An antibody Fv against a Muscinae single domain-containing protein

This site asked a binder to cover nonpolar surface while accommodating charges of both signs. The target, a single domain-containing protein from Muscinae, presented aromatic side chains and a short hydrophobic helix, with acidic and basic residues nearby.

Target sequence: MFHKQYIVAILLLALLAPTIKARDFQSYGHKKHPTLDDHCYFKDHNLTIKVNETIFPTNIEDYCYKMFCRRFEDDYVIDVSFCPGATLVCGKRDYSKPFPECCGICE

Starting Fv: VH: QVQLVQSGAEVKKPGSSVKVSCKASGYNFTFGLMHWVRQAPGQGLEWIGVIDPGEGKTAYNQKFKGRATITADKSTSTAYMELSSLRSEDTAVYYCARELILPFGKIRLLDVWGQGTLVTVSS VL: QIQLTQSPSSLSASVGDRVTITCSASSSVNKVYWYQQKPGKAPKAWIYKTSNLASGVPSRFSGSGSGTDYTLTISSLQPEDFATYYCQQWDDVPATFGGGTKVEIK

Predicted complex (target, then binder):
Amino acid sequence: MFHKQYIVAILLLALLAPTIKARDFQSYGHKKHPTLDDHCYFKDHNLTIKVNETIFPTNIEDYCYKMFCRRFEDDYVIDVSFCPGATLVCGKRDYSKPFPECCGICE
Amino acid sequence: QVQLVQSGAEVKKPGSSVKVSCKASGYNFTFGLMHWVRQAPGQGLEWIGVIDPGEGKTAYNQKFKGRATITADKSTSTAYMELSSLRSEDTAVYYCARELILPFGKIRLLDVWGQGTLVTVSS
Amino acid sequence: QIQLTQSPSSLSASVGDRVTITCSASSSVNKVYWYQQKPGKAPKAWIYKTSNLASGVPSRFSGSGSGTDYTLTISSLQPEDFATYYCQQWDDVPATFGGGTKVEIK
Repeated sequence: MFHKQYIVAILLLALLAPTIKARDFQSYGHKKHPTLDDHCYFKDHNLTIKVNETIFPTNIEDYCYKMFCRRFEDDYVIDVSFCPGATLVCGKRDYSKPFPECCGICE
Repeated sequence: QVQLVQSGAEVKKPGSSVKVSCKASGYNFTFGLMHWVRQAPGQGLEWIGVIDPGEGKTAYNQKFKGRATITADKSTSTAYMELSSLRSEDTAVYYCARELILPFGKIRLLDVWGQGTLVTVSS
Repeated sequence: QIQLTQSPSSLSASVGDRVTITCSASSSVNKVYWYQQKPGKAPKAWIYKTSNLASGVPSRFSGSGSGTDYTLTISSLQPEDFATYYCQQWDDVPATFGGGTKVEIK
């Protein structure tokens, strides 16, 4: 029997927000750190995140994200929040600032 | 393959409006921004504005304030640019161009362009 | 808005020549983009984020620069490089293009 309440909740969450979540929020599996227990690893820019912790990378060109590491079954998952869609059409990110301030200000 | 196909050439009188269409294929329409750029005969490129088809958000060159309206129809994967109160100086080729939305990194490149739509405004 | 000034507006050079096109911004920008346009055709993406070649662009092309001053260089001009080259910024609204540099082969 392979039904867990959190598996159902994850599937429902994905189903309930397909039109918005696909661009503003995404979960990425298979992110176990190669050598550190209880850590996620994001290959781009070698980012390391302890399980149940959040990072807000700064001073990385073109990176304006909130990234949260969690366990799910035998896997490690990074939840990523992206800048709101409204900021996609405005010009200026500030990568020296943490998310969401790095998204910039639009009219 | 990614392709942007625009509506055909138009001849318009001053004071009227024109609406140019740009049908996208070969990619998820909501994962690309759609830009509009024009080029008057013998002149350079001039940016009109951009739409995010996923959320309907727009930004405009202030030069076209009140005259340009950019819209998108997700069900047909088609973007539109409408320019009202036409003048002879609006005679130009009008292009749509895609900026790909990436989950990571930001390229901001107009990587695919439509074939252009000639709009001629003459009395 | 950020204005981009290209220089020269046109040039004529021989096959094999080194050609440099400049793009000057009215205020500092983080990066610029370059487009190639041949007569009667839509522009093509050429260089992105100052120095990265778009897909299919020959390695004789290069881009460089920072702040307000940017360049596109063709190390050894070929007959197929006849075109107008436009620089562009998208750091701020409105996105703006330079006036173009027309390259002709003698």

All structures and binding changes described here were predicted by computation, and none was measured. Numbering is sequential along each chain; H: and L: mark the antibody's heavy and light chains, and unprefixed residues belong to the target.

At the start, H:Phe104 of CDR-H3 lay among the target's aromatic rings, several nonpolar side chains covered Leu88 and Val89 on the helix, and salt bridges reached Arg23, Glu61 and Asp62. Each variant was built on and compared with the best design so far, the incumbent.

The effect of H:Glu55→Asn with H:Thr58→Met, both in CDR-H2, was much weaker predicted binding. The glutamate had paired with Arg23 and touched Gly85, despite the like charge of nearby Asp24; the threonine had only grazed Val89. The variant could not be placed reliably. Losing the salt bridge may have hurt, but neither mutation was tested alone.

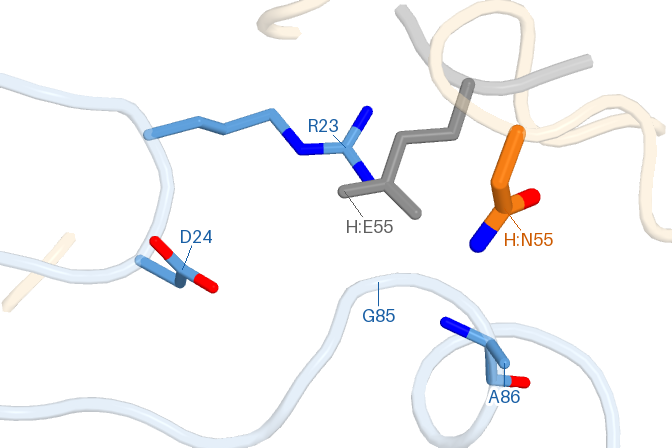
H:Glu55→Asn near Arg23, Asp24 and Gly85, with the old side chain gray, the new one orange and target residues blue. Dashes in these pictures mark polar contacts in a single prediction; the text counts only contacts that most of the models share.

On this prediction, H:Ile101→Glu in CDR-H3 would make binding far weaker. Isoleucine had rested against Leu88, and no dependable pose emerged with glutamate. A carboxylate there would presumably shed water without finding a compensating partner.

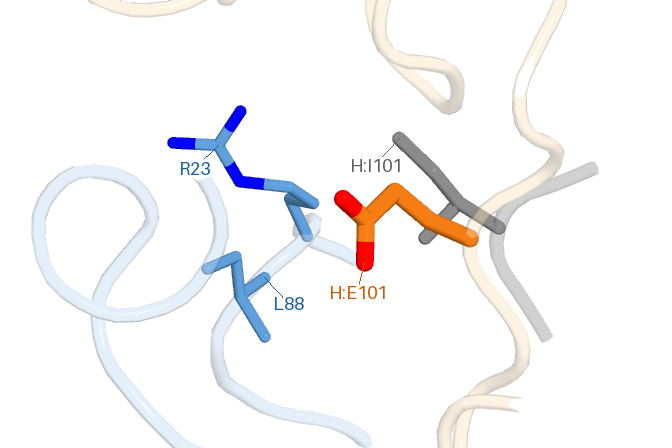
H:Ile101→Glu with Arg23 and Leu88.

Carrying L:Val93→Ile in CDR-L3, the binder formed a weaker predicted interaction than the incumbent. The contact moved from Cys90 to Val89, while H:Val50 shifted from Val89 to Leu88 and CDR-H2 lost touch with Gly85 and Ala86. One extra carbon apparently disturbed the fit around the helix.

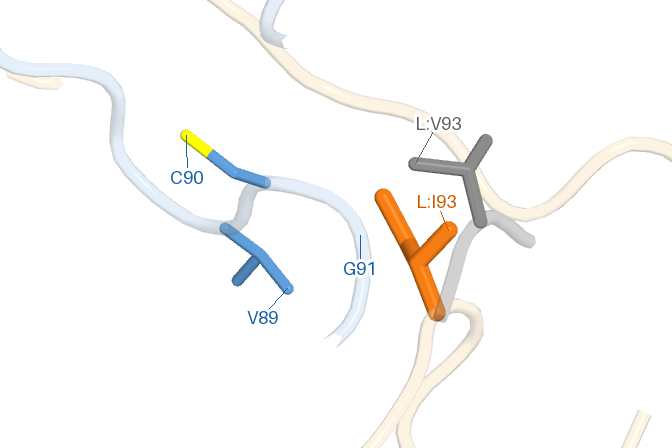
L:Val93→Ile beside Val89 and Cys90.

H:Phe31→Arg in CDR-H1 left predicted binding about the same. The ring had lain against Arg23, whereas the arginine found no lasting partner, suggesting that this contact contributed little. The incumbent stayed.

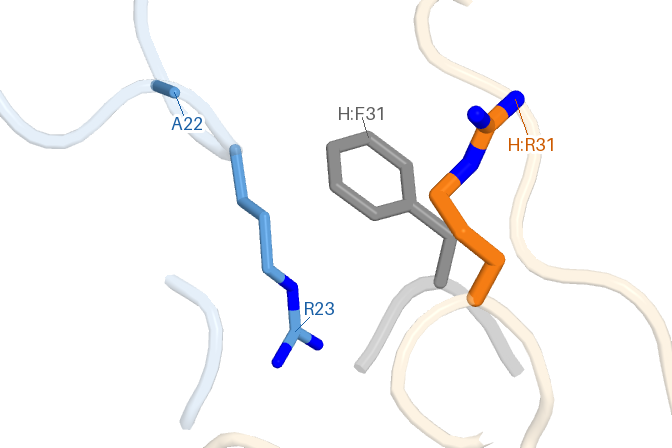
H:Phe31→Arg near Ala22 and Arg23.

As modelled, L:Lys31→Ser with L:Trp90→Tyr would weaken binding. Serine gave up the CDR-L1 salt bridge to Glu61, and the smaller ring in CDR-L3 only skimmed Leu88 and Val89, where tryptophan had packed against Val89. L:Asp91 gained a contact with Lys92. Either loss could account for the decline.

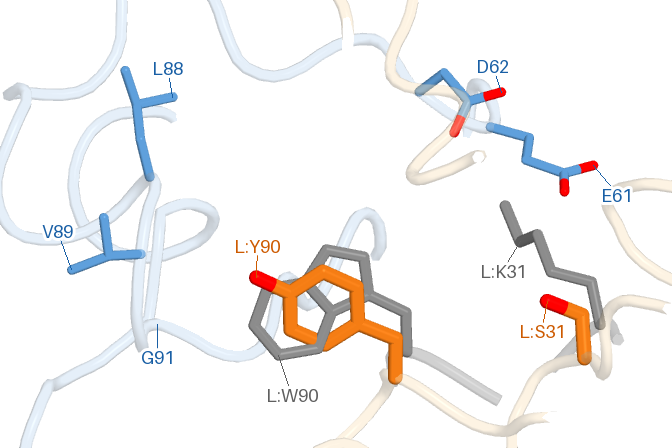
L:Trp90→Tyr and L:Lys31→Ser with Glu61, Leu88 and Val89.

With H:Phe104→Trp and L:Asp91→Asn, the computed interaction was weaker than the incumbent's. Phenylalanine had nestled among Tyr28, Phe42, Tyr63, Tyr65, Val80 and Phe82, while the CDR-L3 aspartate had scarcely reached Lys92. The indole may have been too bulky, although the uncertain pose and the second mutation left that unresolved.

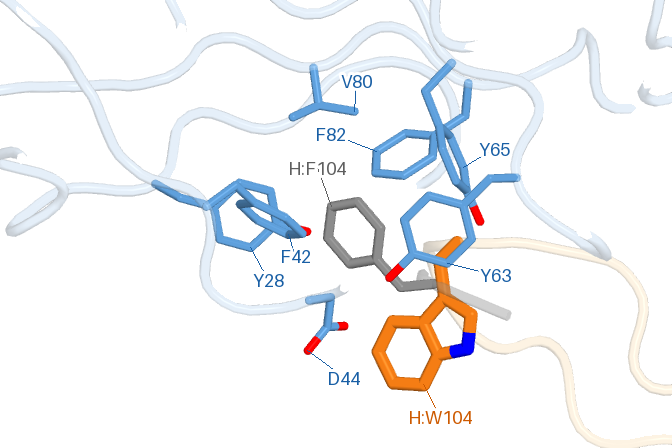
H:Phe104→Trp among Tyr28, Phe42, Tyr65 and Phe82, with the variant laid onto the earlier design's pose.

The expected result of H:Lys106→Val in CDR-H3 was binding neither stronger nor weaker. Lysine had pressed against the similarly charged Arg93; valine merely brushed Leu88. Relief from repulsion may have offset the lost packing. The starting design remained the incumbent.

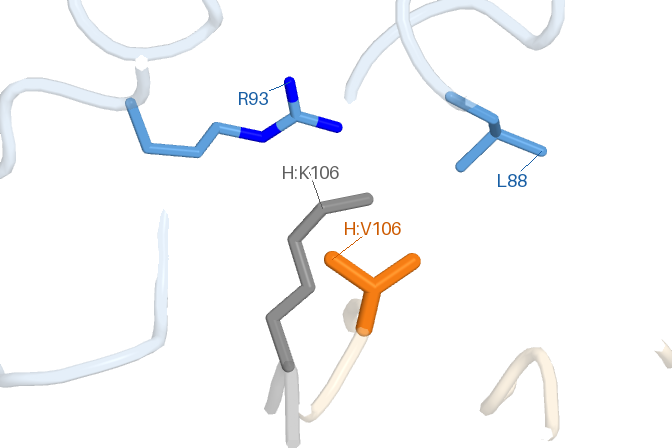
H:Lys106→Val near Leu88 and Arg93, with the old binder laid onto the new pose.

H:Lys106→Arg, by prediction, would make binding stronger. Though still near Arg93, arginine lay against Asp62 and Leu88 and hydrogen-bonded to the Leu88 backbone. H:Arg108 exchanged its own bond to that backbone for a salt bridge with Asp62 and a hydrogen bond to Tyr95, while L:Trp90 left Val89 and H:Phe104 left Tyr63. The guanidinium's reach and multiple donors plausibly supported this rearrangement. This variant became the incumbent.

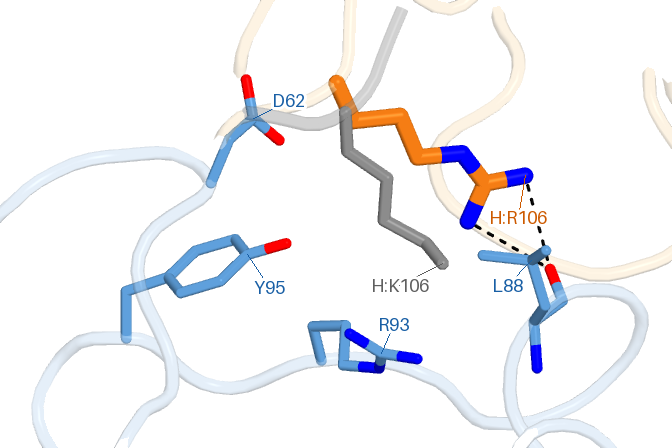
H:Lys106→Arg with Asp62, Leu88, Arg93 and Tyr95.

Bearing H:Pro103→Gly and L:Lys31→Ser, the binder had a far weaker predicted interaction. The CDR-H3 proline had lightly touched Tyr28, Tyr65 and Phe82, and glycine retained only a glancing contact with Phe82. Serine again forfeited the Glu61 salt bridge, and H:Arg106 and H:Arg108 both lost Asp62. A looser loop may have compounded the missing charge, but the effects could not be separated.

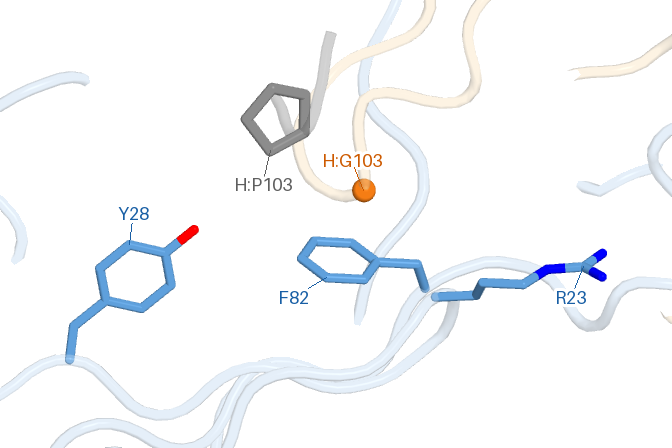
H:Pro103→Gly near Arg23, Tyr28 and Phe82.

The predicted consequence of H:Glu55→Arg with H:Phe104→Arg was a large loss of binding. In the incumbent, the glutamate touched Gly85 and the phenylalanine occupied the aromatic cluster, now also reaching Met67. No trustworthy pose resulted. Burying a charge in that cluster, or bringing another arginine toward Arg23, could each have been costly.

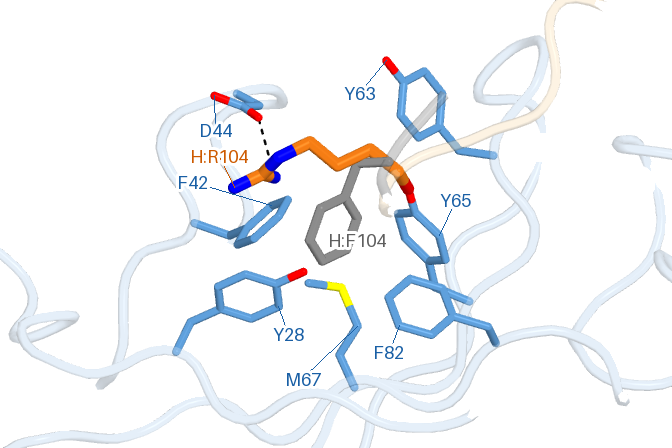
H:Phe104→Arg among Tyr28, Phe42, Tyr65, Met67 and Phe82.

According to the prediction, H:Lys57→His in CDR-H2 would strengthen binding. Lysine had contacted Ala86 and Val89; histidine settled against Gly85 and Ala86, while H:Glu55 moved from Gly85 to Arg23. A compact ring probably suited these small helix residues better than a flexible, charged chain. The mutation was carried forward.

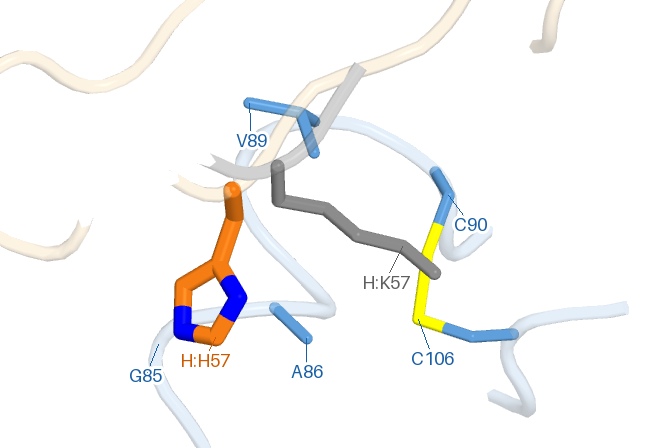
H:Lys57→His beside Gly85, Ala86 and Val89.

With H:Arg106→Ala, the modelled interaction fell below that of the new incumbent. Alanine hardly reached Leu88 and lost both the backbone hydrogen bond and the Asp62 contact, while H:Phe104 parted from Tyr65. Renewed contacts between CDR-H1 and Arg23 evidently did not compensate.

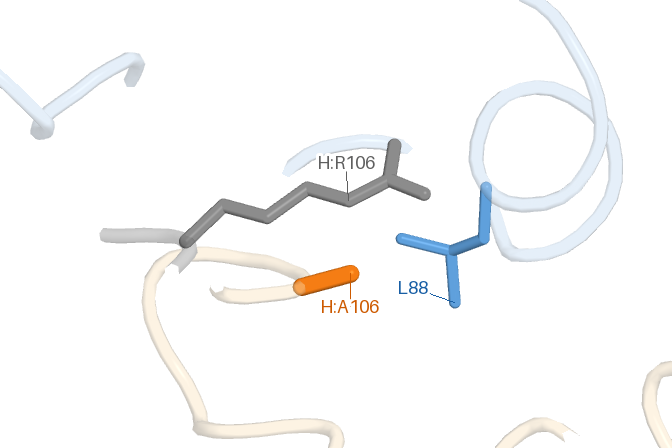
H:Arg106→Ala beside Leu88, with the old binder laid onto the new pose.

H:Arg106→Pro was also predicted to weaken binding. Proline contacted Leu88 and Arg93 but had no hydrogen bond donor. H:Arg108 took over the bond to the Leu88 backbone, and H:Phe104 lost Met67 and Val80. Packing on Leu88 alone seemed a poor substitute for arginine's combined contacts.

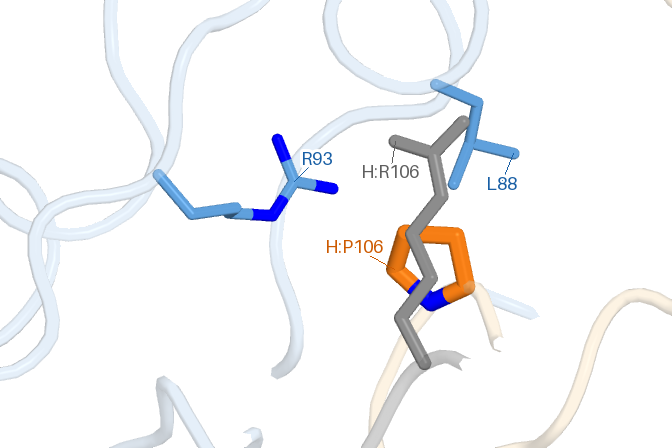
H:Arg106→Pro near Leu88 and Arg93, with the old binder laid onto the new pose.

As computed, H:Asp52→Tyr with L:Asn30→Arg would make binding stronger. In CDR-H2, tyrosine traded the Arg23 salt bridge for packing against Gly85 and Leu88, while H:Leu33 lost Val89. In CDR-L1, arginine reached Tyr95, where asparagine had lacked a steady partner. Either fuller coverage of the helix or the arginine's contact with an aromatic ring could explain the gain. Both mutations were kept.

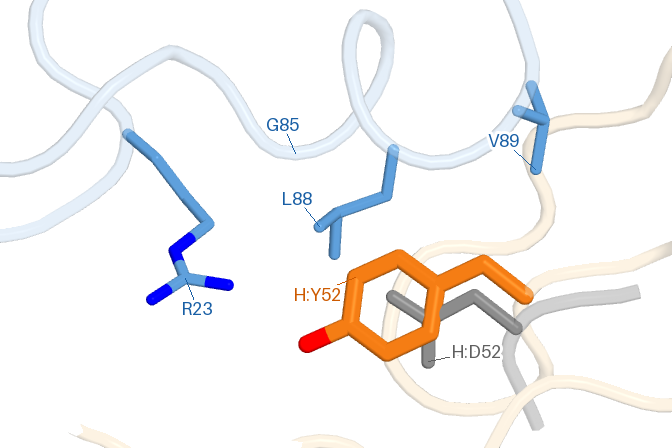
H:Asp52→Tyr with Arg23, Gly85 and Leu88.

Carrying H:Arg106→Ala on this new background, the binder formed a far weaker predicted interaction than the incumbent. Alanine again only grazed Leu88. Although H:Arg108 picked up the Leu88 backbone, H:Phe104 lost Phe42 and Val80, and H:Gly105 lost its backbone hydrogen bond to Tyr65. Every replacement of H:Arg106 had cost H:Phe104 some packing, suggesting that the arginine helped seat the loop.

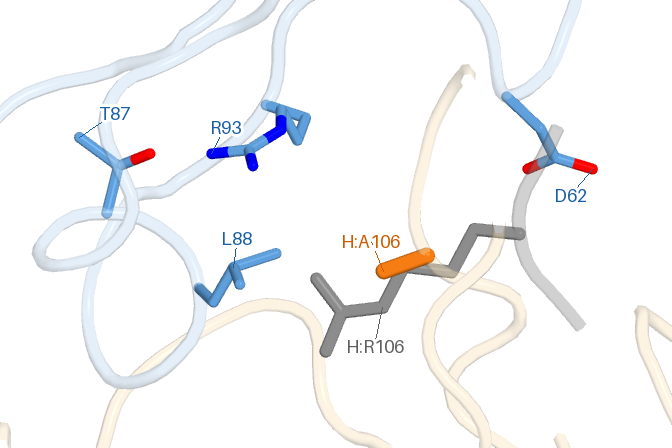
H:Arg106→Ala with Asp62, Leu88 and Arg93.

The best design combined H:Asp52→Tyr, H:Lys57→His, H:Lys106→Arg and L:Asn30→Arg. Its interface was modelled with confidence, and its predicted binding was far better than that of the start.

Final Fv: VH: QVQLVQSGAEVKKPGSSVKVSCKASGYNFTFGLMHWVRQAPGQGLEWIGVIYPGEGHTAYNQKFKGRATITADKSTSTAYMELSSLRSEDTAVYYCARELILPFGRIRLLDVWGQGTLVTVSS VL: QIQLTQSPSSLSASVGDRVTITCSASSSVRKVYWYQQKPGKAPKAWIYKTSNLASGVPSRFSGSGSGTDYTLTISSLQPEDFATYYCQQWDDVPATFGGGTKVEIK

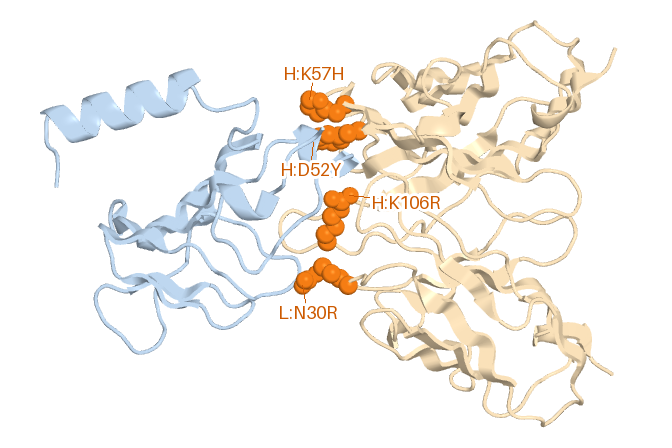
The final complex, with the target pale blue, the binder pale orange and side chains that differ from the start as orange spheres.

The predictions favored a binder with H:Phe104 in the aromatic cluster and H:Arg106 spanning Asp62 and the Leu88 backbone. Along the helix they favored nonpolar or ring-shaped side chains: H:Ile101 on Leu88, H:His57 over Gly85 and Ala86, and the small L:Val93 at neighbouring Cys90. H:Tyr52 on the helix and L:Arg30 on Tyr95 were supported as a pair. L:Lys31 and L:Lys49 supplied positive partners for Glu61 and Asp62, though neither was tested alone, while the best design needed no salt bridge to Arg23. The clearest things to avoid were a carboxylate at H:101, extra bulk at L:93, and alanine or proline at H:106. Paired mutations argued more tentatively against replacing H:Phe104, H:Pro103, H:Glu55, L:Lys31 or L:Trp90.